# Shaping a minibinder against cob(I)yrinic acid a,c-diamide adenosyltransferase

The target is a bacterial cob(I)yrinic acid a,c-diamide adenosyltransferase, an enzyme of vitamin B12 metabolism. The site considered here consists mostly of loops, with some helix, and mixes aromatic, polar and charged side chains.

Target sequence: MQKTTGKIHIYTGDGKGKTTASLGLAIRAIGNGLKVGIIYFDKGGDYYGERKILDKLTTDGLKYLAFGEARMSDGRGFRFQNNQKDLEQAQLAIRQALEWMKEAFDLLILDEINTTVATDLLELDDILNLLEQKPANLELVLTGRYCPDKVMERADLITEMKPLKHYMTTGLGARKGIEF

Starting binder, 67 residues: MTKEELIKELKKLAKKHPRARKKVRSDATEADIEDLKSLYIDFAYFALKNGYDSDSAYEIMKEFVEQ

Backbone model:
């Protein structure tokens, strides 16, 4: 039986669950012997807790790379403005995605790529070119808020995470392992 | 849209991101970082859609967060 055509998934919306849904799919795929790639867009730094587990899974057919400069600098708060290194890192992430599309991955997750157009980090055409270059048998997942309409049109599955109710409005602080 | 209307919308967006105004820089958690980034993403998208450039959005956002 020939491999079926891989599908394009978009996880978008303002609600919680976009990245965690893609990670759940990655775990299922690895557990079934599939090869999974994850590229994080504009998520530099090393304080994302799930990466400790991802490091352990690299022996089971997982590869991940994170691109972007750290935006929380010591004593100076969060850097919002994109600098030249941020732009270069975003382009390196696109190039890495194109290179991995030529490898034998079964699933490729591009985390927060949708949002890059909304923040002027990438152009719409950078994303559309990735979609044009997707191999037929690759499952591709794009996550992030404010996914452009032209990218949405290319998807086979779109899940919008709506924030119907949230406990953060009750004054609850961030809890290790749940919010971060 | 006027600058004052844009600032009003930023205040409304900030209610969705309650940790974004925290000033805990040396021990910022992953959640603090995500809240700040999320508020910026929401505001940048809104400002750009309403004819403001990214530099103007950045300056308004920076002033708001640093107060």
């Amino acid at each position: 039986m020939q491999k079926t055509t891989g599908k394009i998934h978009i996880y978008t919306g303002d609600g919680k669950g976009k990245t965690t849904a893609s990670l759940g799919l990655a775990i299922r795929a690895i557990g079934n012997g599939l090869k999974v790639g994850i590229i994080y867009f504009d998520k530099g730094g090393d304080y994302y807790g799930e990466r400790k587990i991802l490091d352990k899974l690299t022996t089971d057919g997982l590869k991940y790379l994170a691109f972007g400069e750290a935006r929380m600098s010591d004593g100076r708060g969060f850097r919002f403005q994109n600098n030249q290194k941020d732009l270069e890192q975003a382009q390196l992430a696109i190039r890495q995605a194109l290179e991995w599309m030529k490898e034998a991955f079964d699933l490729l997750i591009l985390d927060e790529i949708n949002t890059t157009v909304a923040t002027d980090l990438l152009e719409l055409d950078d994303i559309l070119n990735l979609l044009e270059q997707k191999p037929a048998n690759l499952e591709l997942v794009l996550t992030g808020r404010y996914c452009p309409d032209k990218v949405m049109e290319r998807a086979d599955l779109i899940t919008e995470m709506k924030p119907l109710k949230h406990y953060m409005t009750t004054g609850l602080g961030a809890r290790k392992g749940i919010e971060f | 849209m006027t600058k004052e209307e844009l600032i009003k919308e930023l205040k409304k967006l900030a209610k969705k991101h309650p940790r974004a105004r925290k000033k805990v820089r040396s021990d910022a958690t992953e959640a603090d970082i995500e809240d700040l980034k999320s508020l910026y993403i929401d505001f940048a998208y809104f400002a750009l859609k309403n004819g403001y450039d990214s530099d103007s959005a950045y300056e308004i956002m920076k002033e708001f967060v640093e107060q």

All structures and binding effects here are computed rather than measured, and could be mistaken. Each step modifies the parent, the best design so far. Substituted positions belong to the binder, and their contact partners to the target.

## Step 1: E to F at position 30, A to R at 31, Y to L at 45

With these substitutions in the binder's second helix, predicted binding falls. Neither the starting design nor the variant docks convincingly, so contacts cannot explain the difference. The starting design remains the parent.

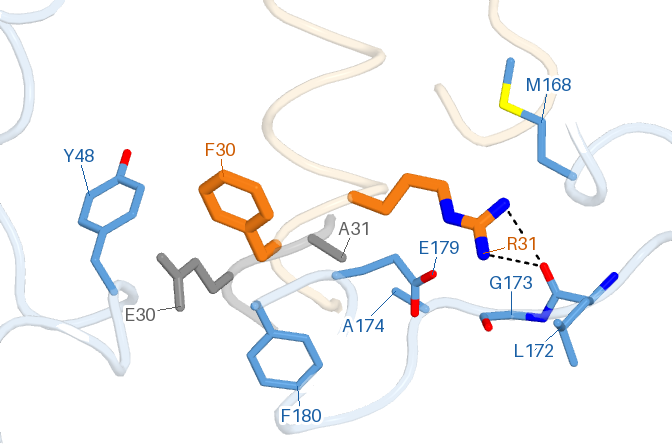
E to F at 30 and A to R at 31 near target Y48, A174 and F180, with old side chains gray, new ones orange and target residues blue. Dashes in these pictures mark polar contacts in a single prediction; the text goes by what most predictions agree on, which may be fewer bonds.

## Step 2: K to N at position 23, I to Q at 33

Under this pair, the modelled interface becomes stronger. A credible pose emerges, with Q33 in the second helix resting against target M72 and loop residue N23 grazing R76 and G77. Removing a positive charge near R76 may help, though neither substitution is tested alone. Both carry forward.

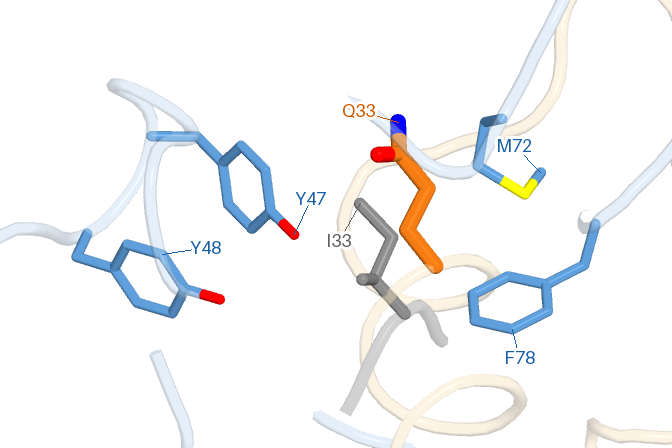
I to Q at 33, with target Y47, Y48, M72 and F78.

## Step 3: E to L at position 34, K to R at 37, I to L at 41

This variant is predicted to bind more weakly than the parent, and its pose becomes uncertain. In the parent, E34 hydrogen-bonds to target Y47 and Y48, K37 forms a salt bridge with target D42, and I41 nestles among T115, T119, R145 and Y146. Leucine cannot supply glutamate's hydrogen bonds, a plausible cost. The parent stays.

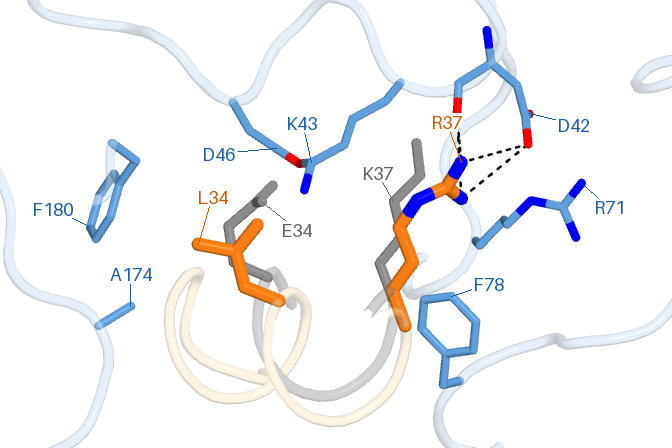
E to L at 34 and K to R at 37, with target D42, R71, F78 and F180.

## Step 4: A to S at position 31, I to V at 41

Relative to the parent, these substitutions leave the predicted interaction about level. S31 adds a hydrogen bond to the backbone of target A174, while the smaller V41 keeps isoleucine's partners. Both positions seem to tolerate modest changes, but neither substitution is kept.

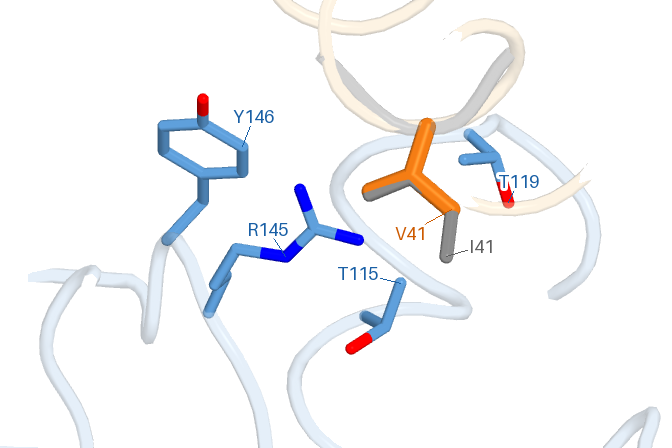
I to V at 41, with target T115, T119, R145 and Y146.

## Step 5: K to D at position 37, S to K at 38, Y to N at 45

With these in place, computed binding falls sharply and no reliable pose remains. Judging from the parent, D37 would face the like-charged target D42, and K38 would bring positive charge to R145, which serine hydrogen-bonds. N45 also lacks the ring that lies against A118 and Y146. Any of these could hurt, and all are dropped.

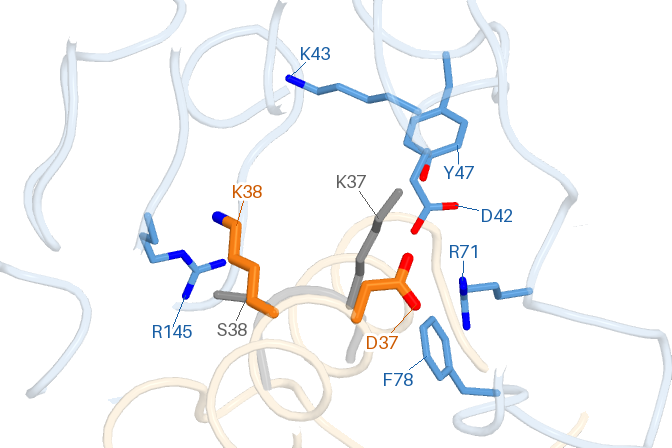
K to D at 37 and S to K at 38, laid onto the parent's pose beside target D42 and R145.

## Step 6: E to I at position 30, Y to R at 40, D to N at 55

Under these substitutions, the predicted interface becomes much stronger. I30 offers target Y47 and F180 a nonpolar surface in place of a charge. R40 gives up some of tyrosine's packing but keeps a hydrogen bond to N82, adds one to the F80 backbone and forms a salt bridge with target D42, despite nearby positive R71.

In the third helix, N55 loses aspartate's bond to Q81, while binder S54 gains one to D120. Binder K37 now bonds to target Y48. The credit cannot be divided, and all three substitutions carry forward.

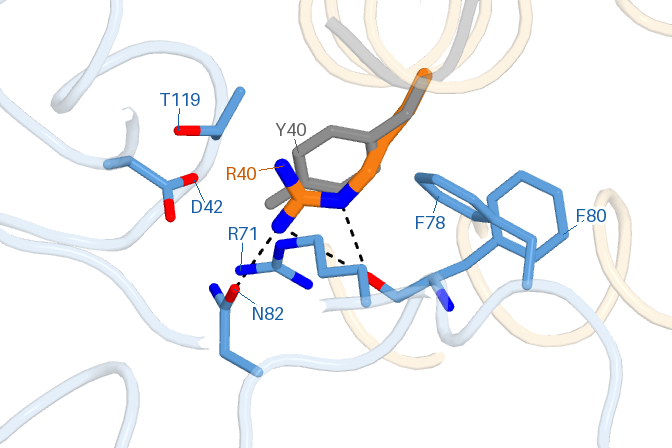
Y to R at 40, with target D42, R71, F80 and N82.

## Step 7: S to P at position 26, I to E at 30, Y to N at 58

Binding of this variant is modelled as weaker than the parent's. Loop residue P26 sits closer against target G75, but E30 returns a charge to the aromatic patch. N58 bonds to the F80 backbone instead of the T119 backbone, which tyrosine's greater length probably lets it reach. Nothing is kept.

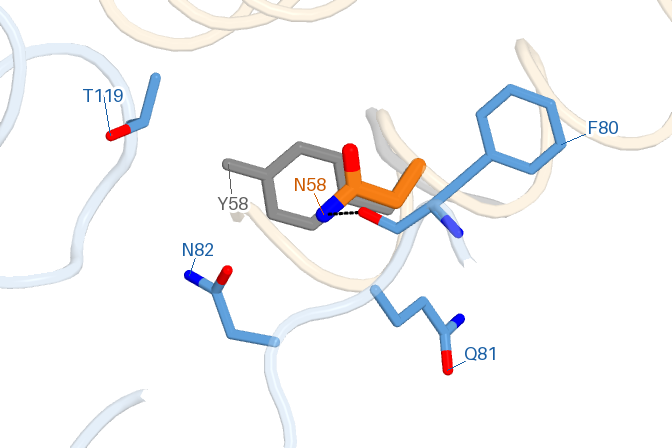
Y to N at 58, with target F80, Q81 and T119.

## Step 8: A to E at position 31, R to M at 40, M to L at 61

Relative to the parent, this set weakens the predicted interaction. E31 adds contact with target F180, and L61 touches F80 as methionine does. M40 packs against R71 and F80 but forfeits arginine's salt bridge and hydrogen bonds, a likely cost. The parent stands.

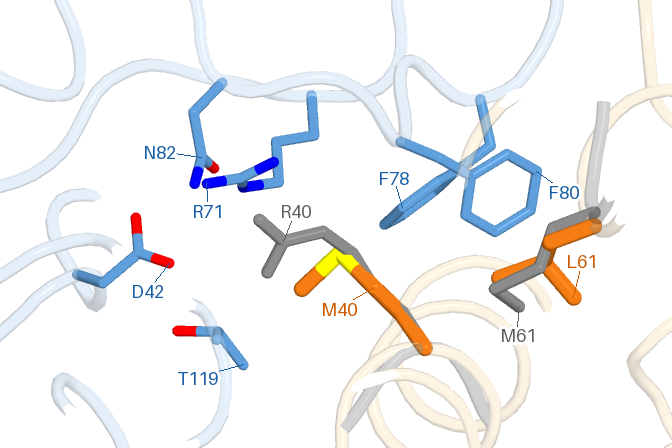
R to M at 40 and M to L at 61, with target D42, R71, F80 and N82.

## Step 9: A to L at position 28, L to T at 36, Y to H at 58, E to L at 59

With these in place, expected binding falls. Loop residue L28 gains target F78, T36 still meets F78 and F80 with less nonpolar surface, and L59 makes no lasting contact. H58, like asparagine earlier, misses the T119 backbone, again suggesting that reach matters. The set is discarded.

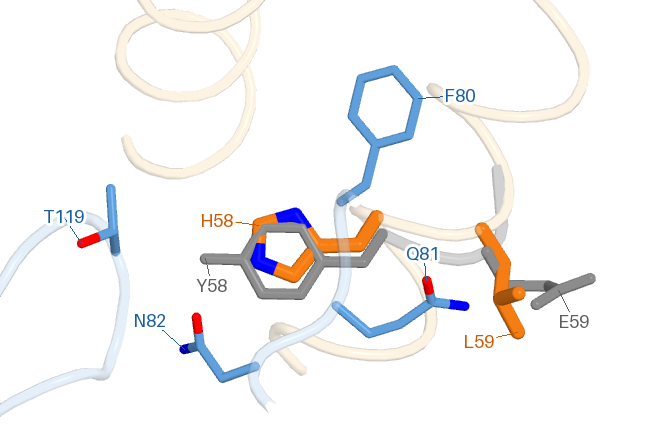
Y to H at 58 and E to L at 59, with target F80, Q81 and T119.

## Step 10: R to K at position 25, L to K at 48, N to K at 55, M to L at 61

Under these substitutions, the computed interface becomes stronger. Where leucine only brushes target V117 and A118, binder K48 hydrogen-bonds to the V117 backbone and forms a salt bridge with D120. K55 bonds to Q81 through its own backbone, K25 skims the loop around G75, and L61 stays on F80. The new charge pair is an appealing explanation, though it is not isolated. All four carry forward.

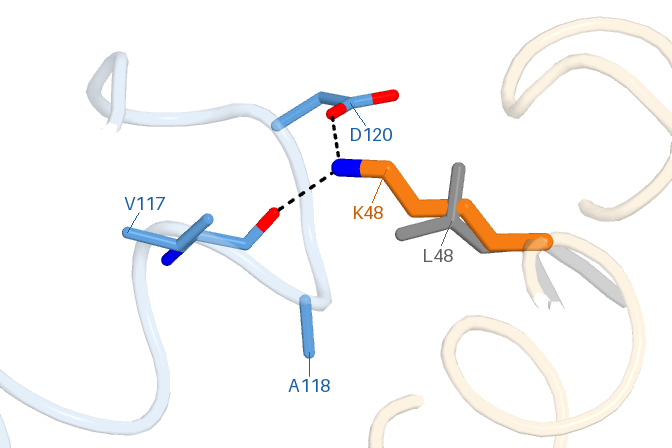
L to K at 48, with target V117, A118 and D120.

## Step 11: S to N at position 26, L to M at 36, Y to V at 45, L to Y at 61

This variant's predicted binding is far weaker than the parent's. N26 and Y61 keep the same partners, but M36 loses target F80 and V45 loses A118. Hydrogen bonds from binder S38 to R145 and S54 to D120 also vanish, so poorer packing may unsettle the wider interface. The parent is retained.

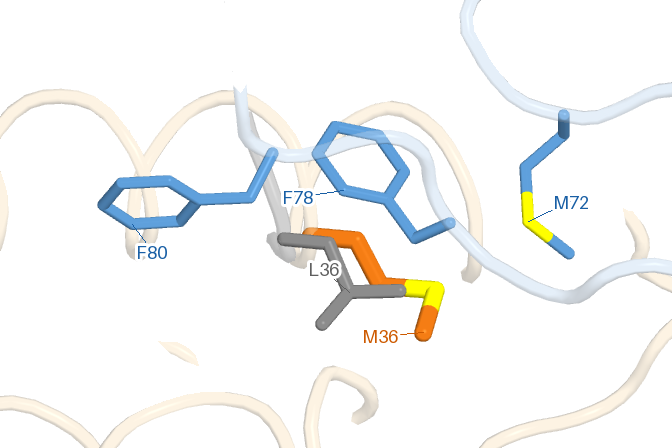
L to M at 36, with target M72, F78 and F80.

## Step 12: K to R at position 25, R to Y at 40, Y to F at 45, K to D at 55

Relative to the parent, these make the modelled interaction much weaker. R25 only grazes target G75, F45 preserves tyrosine's packing, and D55 still bonds to Q81. Y40 packs more broadly than arginine but loses the F80 backbone bond. Binder K37, S54 and Y58 also lose hydrogen bonds, which extra packing apparently cannot offset. None is adopted.

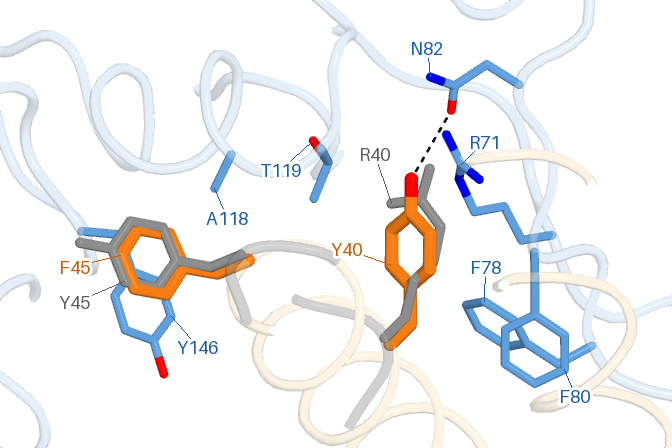
R to Y at 40 and Y to F at 45, with target R71, F80, A118 and Y146.

## Step 13: I to V at position 30, A to I at 31, V to T at 65

With these in place, predicted binding declines. The shorter V30 holds target F180 but loses Y47, although I31 now reaches F180 too. T65 brings a polar hydroxyl to the contact with F80, and binder I41 slips off T119. Poorer nonpolar coverage may be responsible. The parent stays.

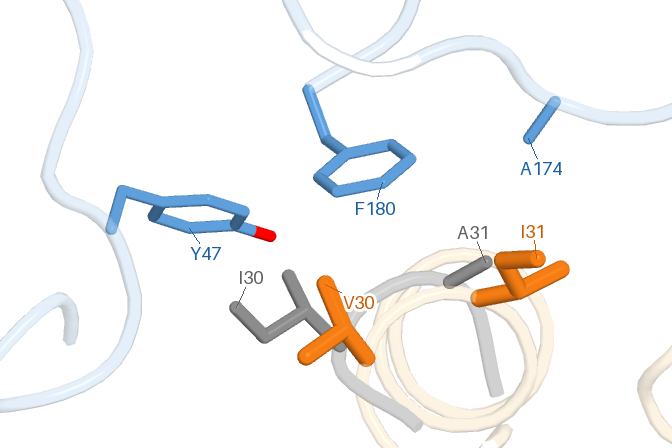
I to V at 30 and A to I at 31, with target Y47, A174 and F180.

## Step 14: I to E at position 30, R to Y at 40, K to L at 48, K to D at 55

Under these reversions to starting residues, the predicted interface becomes much weaker. E30 puts charge back beside target Y47 and F180, Y40 loses the F80 backbone bond, and D55 hardly reaches Q81. L48 touches D120 but cannot pair with its charge. The result supports the parent's residues as a group, and they remain.

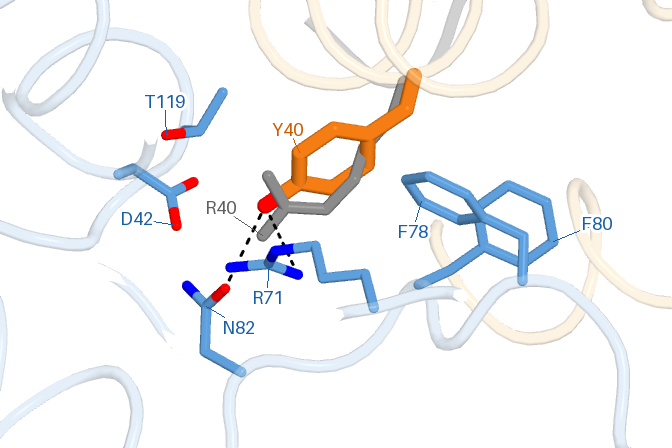
R to Y at 40, with target R71, F78, F80 and N82.

## Step 15: D to F at position 35, K to H at 48, L to V at 61, V to Y at 65

This variant is computed to bind far more weakly than the parent. Histidine at 48, usually uncharged, hydrogen-bonds to target D120 and the A118 backbone but makes no salt bridge. V61 stays on F80, whereas Y65 leaves it, and F35 finds no stable partner. The added rings seem to offer the target little, and the set is dropped.

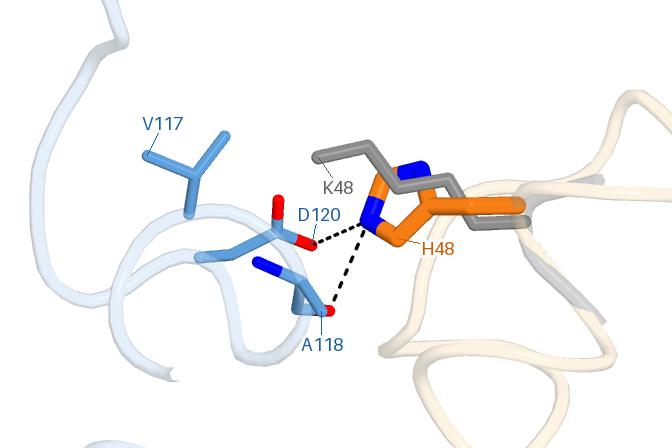
K to H at 48, with target V117, A118 and D120.

## Step 16: K to Q at position 25, S to D at 54, L to F at 61

Relative to the parent, these weaken the expected interaction. Q25 remains peripheral, and F61 adds contact with target F78. D54 bonds to Q81 instead of D120, perhaps repelled by the latter's negative charge, while binder K55 and Y58 lose their bonds to Q81 and T119. The parent holds.

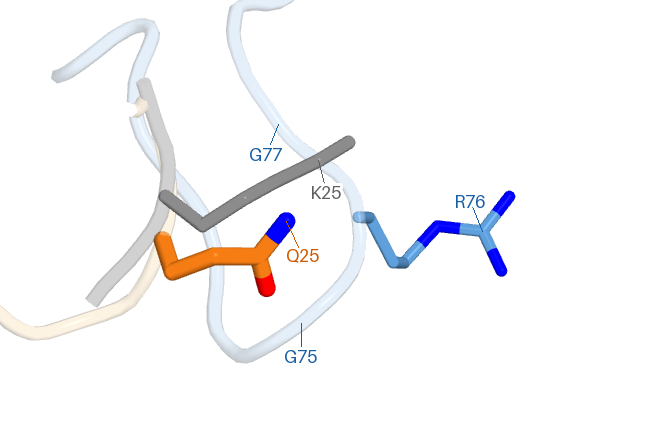
K to Q at 25, with target G75, R76 and G77.

## Step 17: I to F at position 30, Q to N at 33, L to A at 36, K to M at 62

With these in place, predicted binding falls steeply. F30 spreads onto target Y48, M72 and A174, N33 adds F78, M62 settles against F80, and the smaller A36 keeps leucine's partners. However, binder E34 loses Y47, possibly displaced by the bulky F30, and P18 loses G171. Touching more residues need not mean fitting better, and none of these is kept.

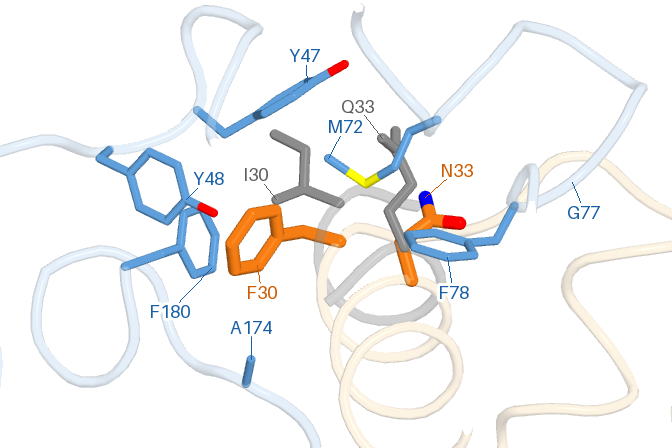
I to F at 30 and Q to N at 33, with target Y47, Y48, M72 and F180.

## What this target wants from a binder

The best design comes from step 10, with a confident modelled interface and predicted binding far better than at the start.

Final binder: MTKEELIKELKKLAKKHPRARKNVKSDATIADQEDLKSLRIDFAYFAKKNGYDSKSAYEILKEFVEQ

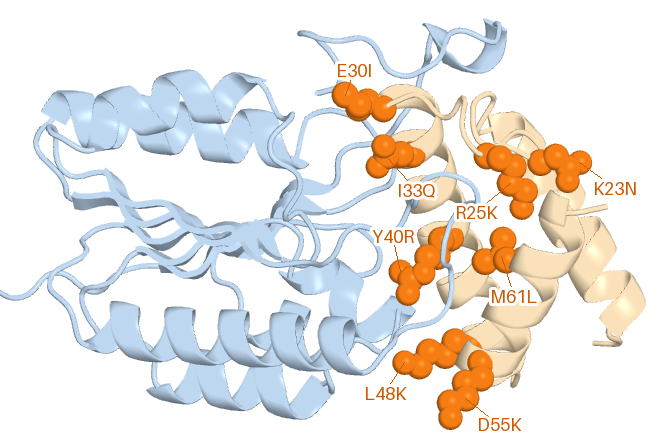
The final complex, with the target pale blue, the binder pale orange and side chains that differ from the start as orange spheres.

The binder's second and third helices carry most of the interface. Because substitutions come in groups, individual preferences are inferences. The predictions favor medium-sized nonpolar side chains at binder position 30 against target Y47 and F180, at 36, 61 and 65 around F80, and at 41 against T115, T119 and Y146. They also favor tyrosine at 45, beside A118 and Y146, and at 58, reaching the T119 backbone.

Among polar contacts, they favor binder E34 and K37 bonding to the target's Y47 and Y48 patch, R40 to N82 and the F80 backbone, and K48 and S54 to D120. Binder S38 and D42 engage target R145, while Q33 rests on M72.

The predictions argue against charge or extra bulk at 30, acids at 37 or 54, lysine at 38, and losing the positive side chains at 40 or 48. Above all, they disfavor added packing that costs established hydrogen bonds.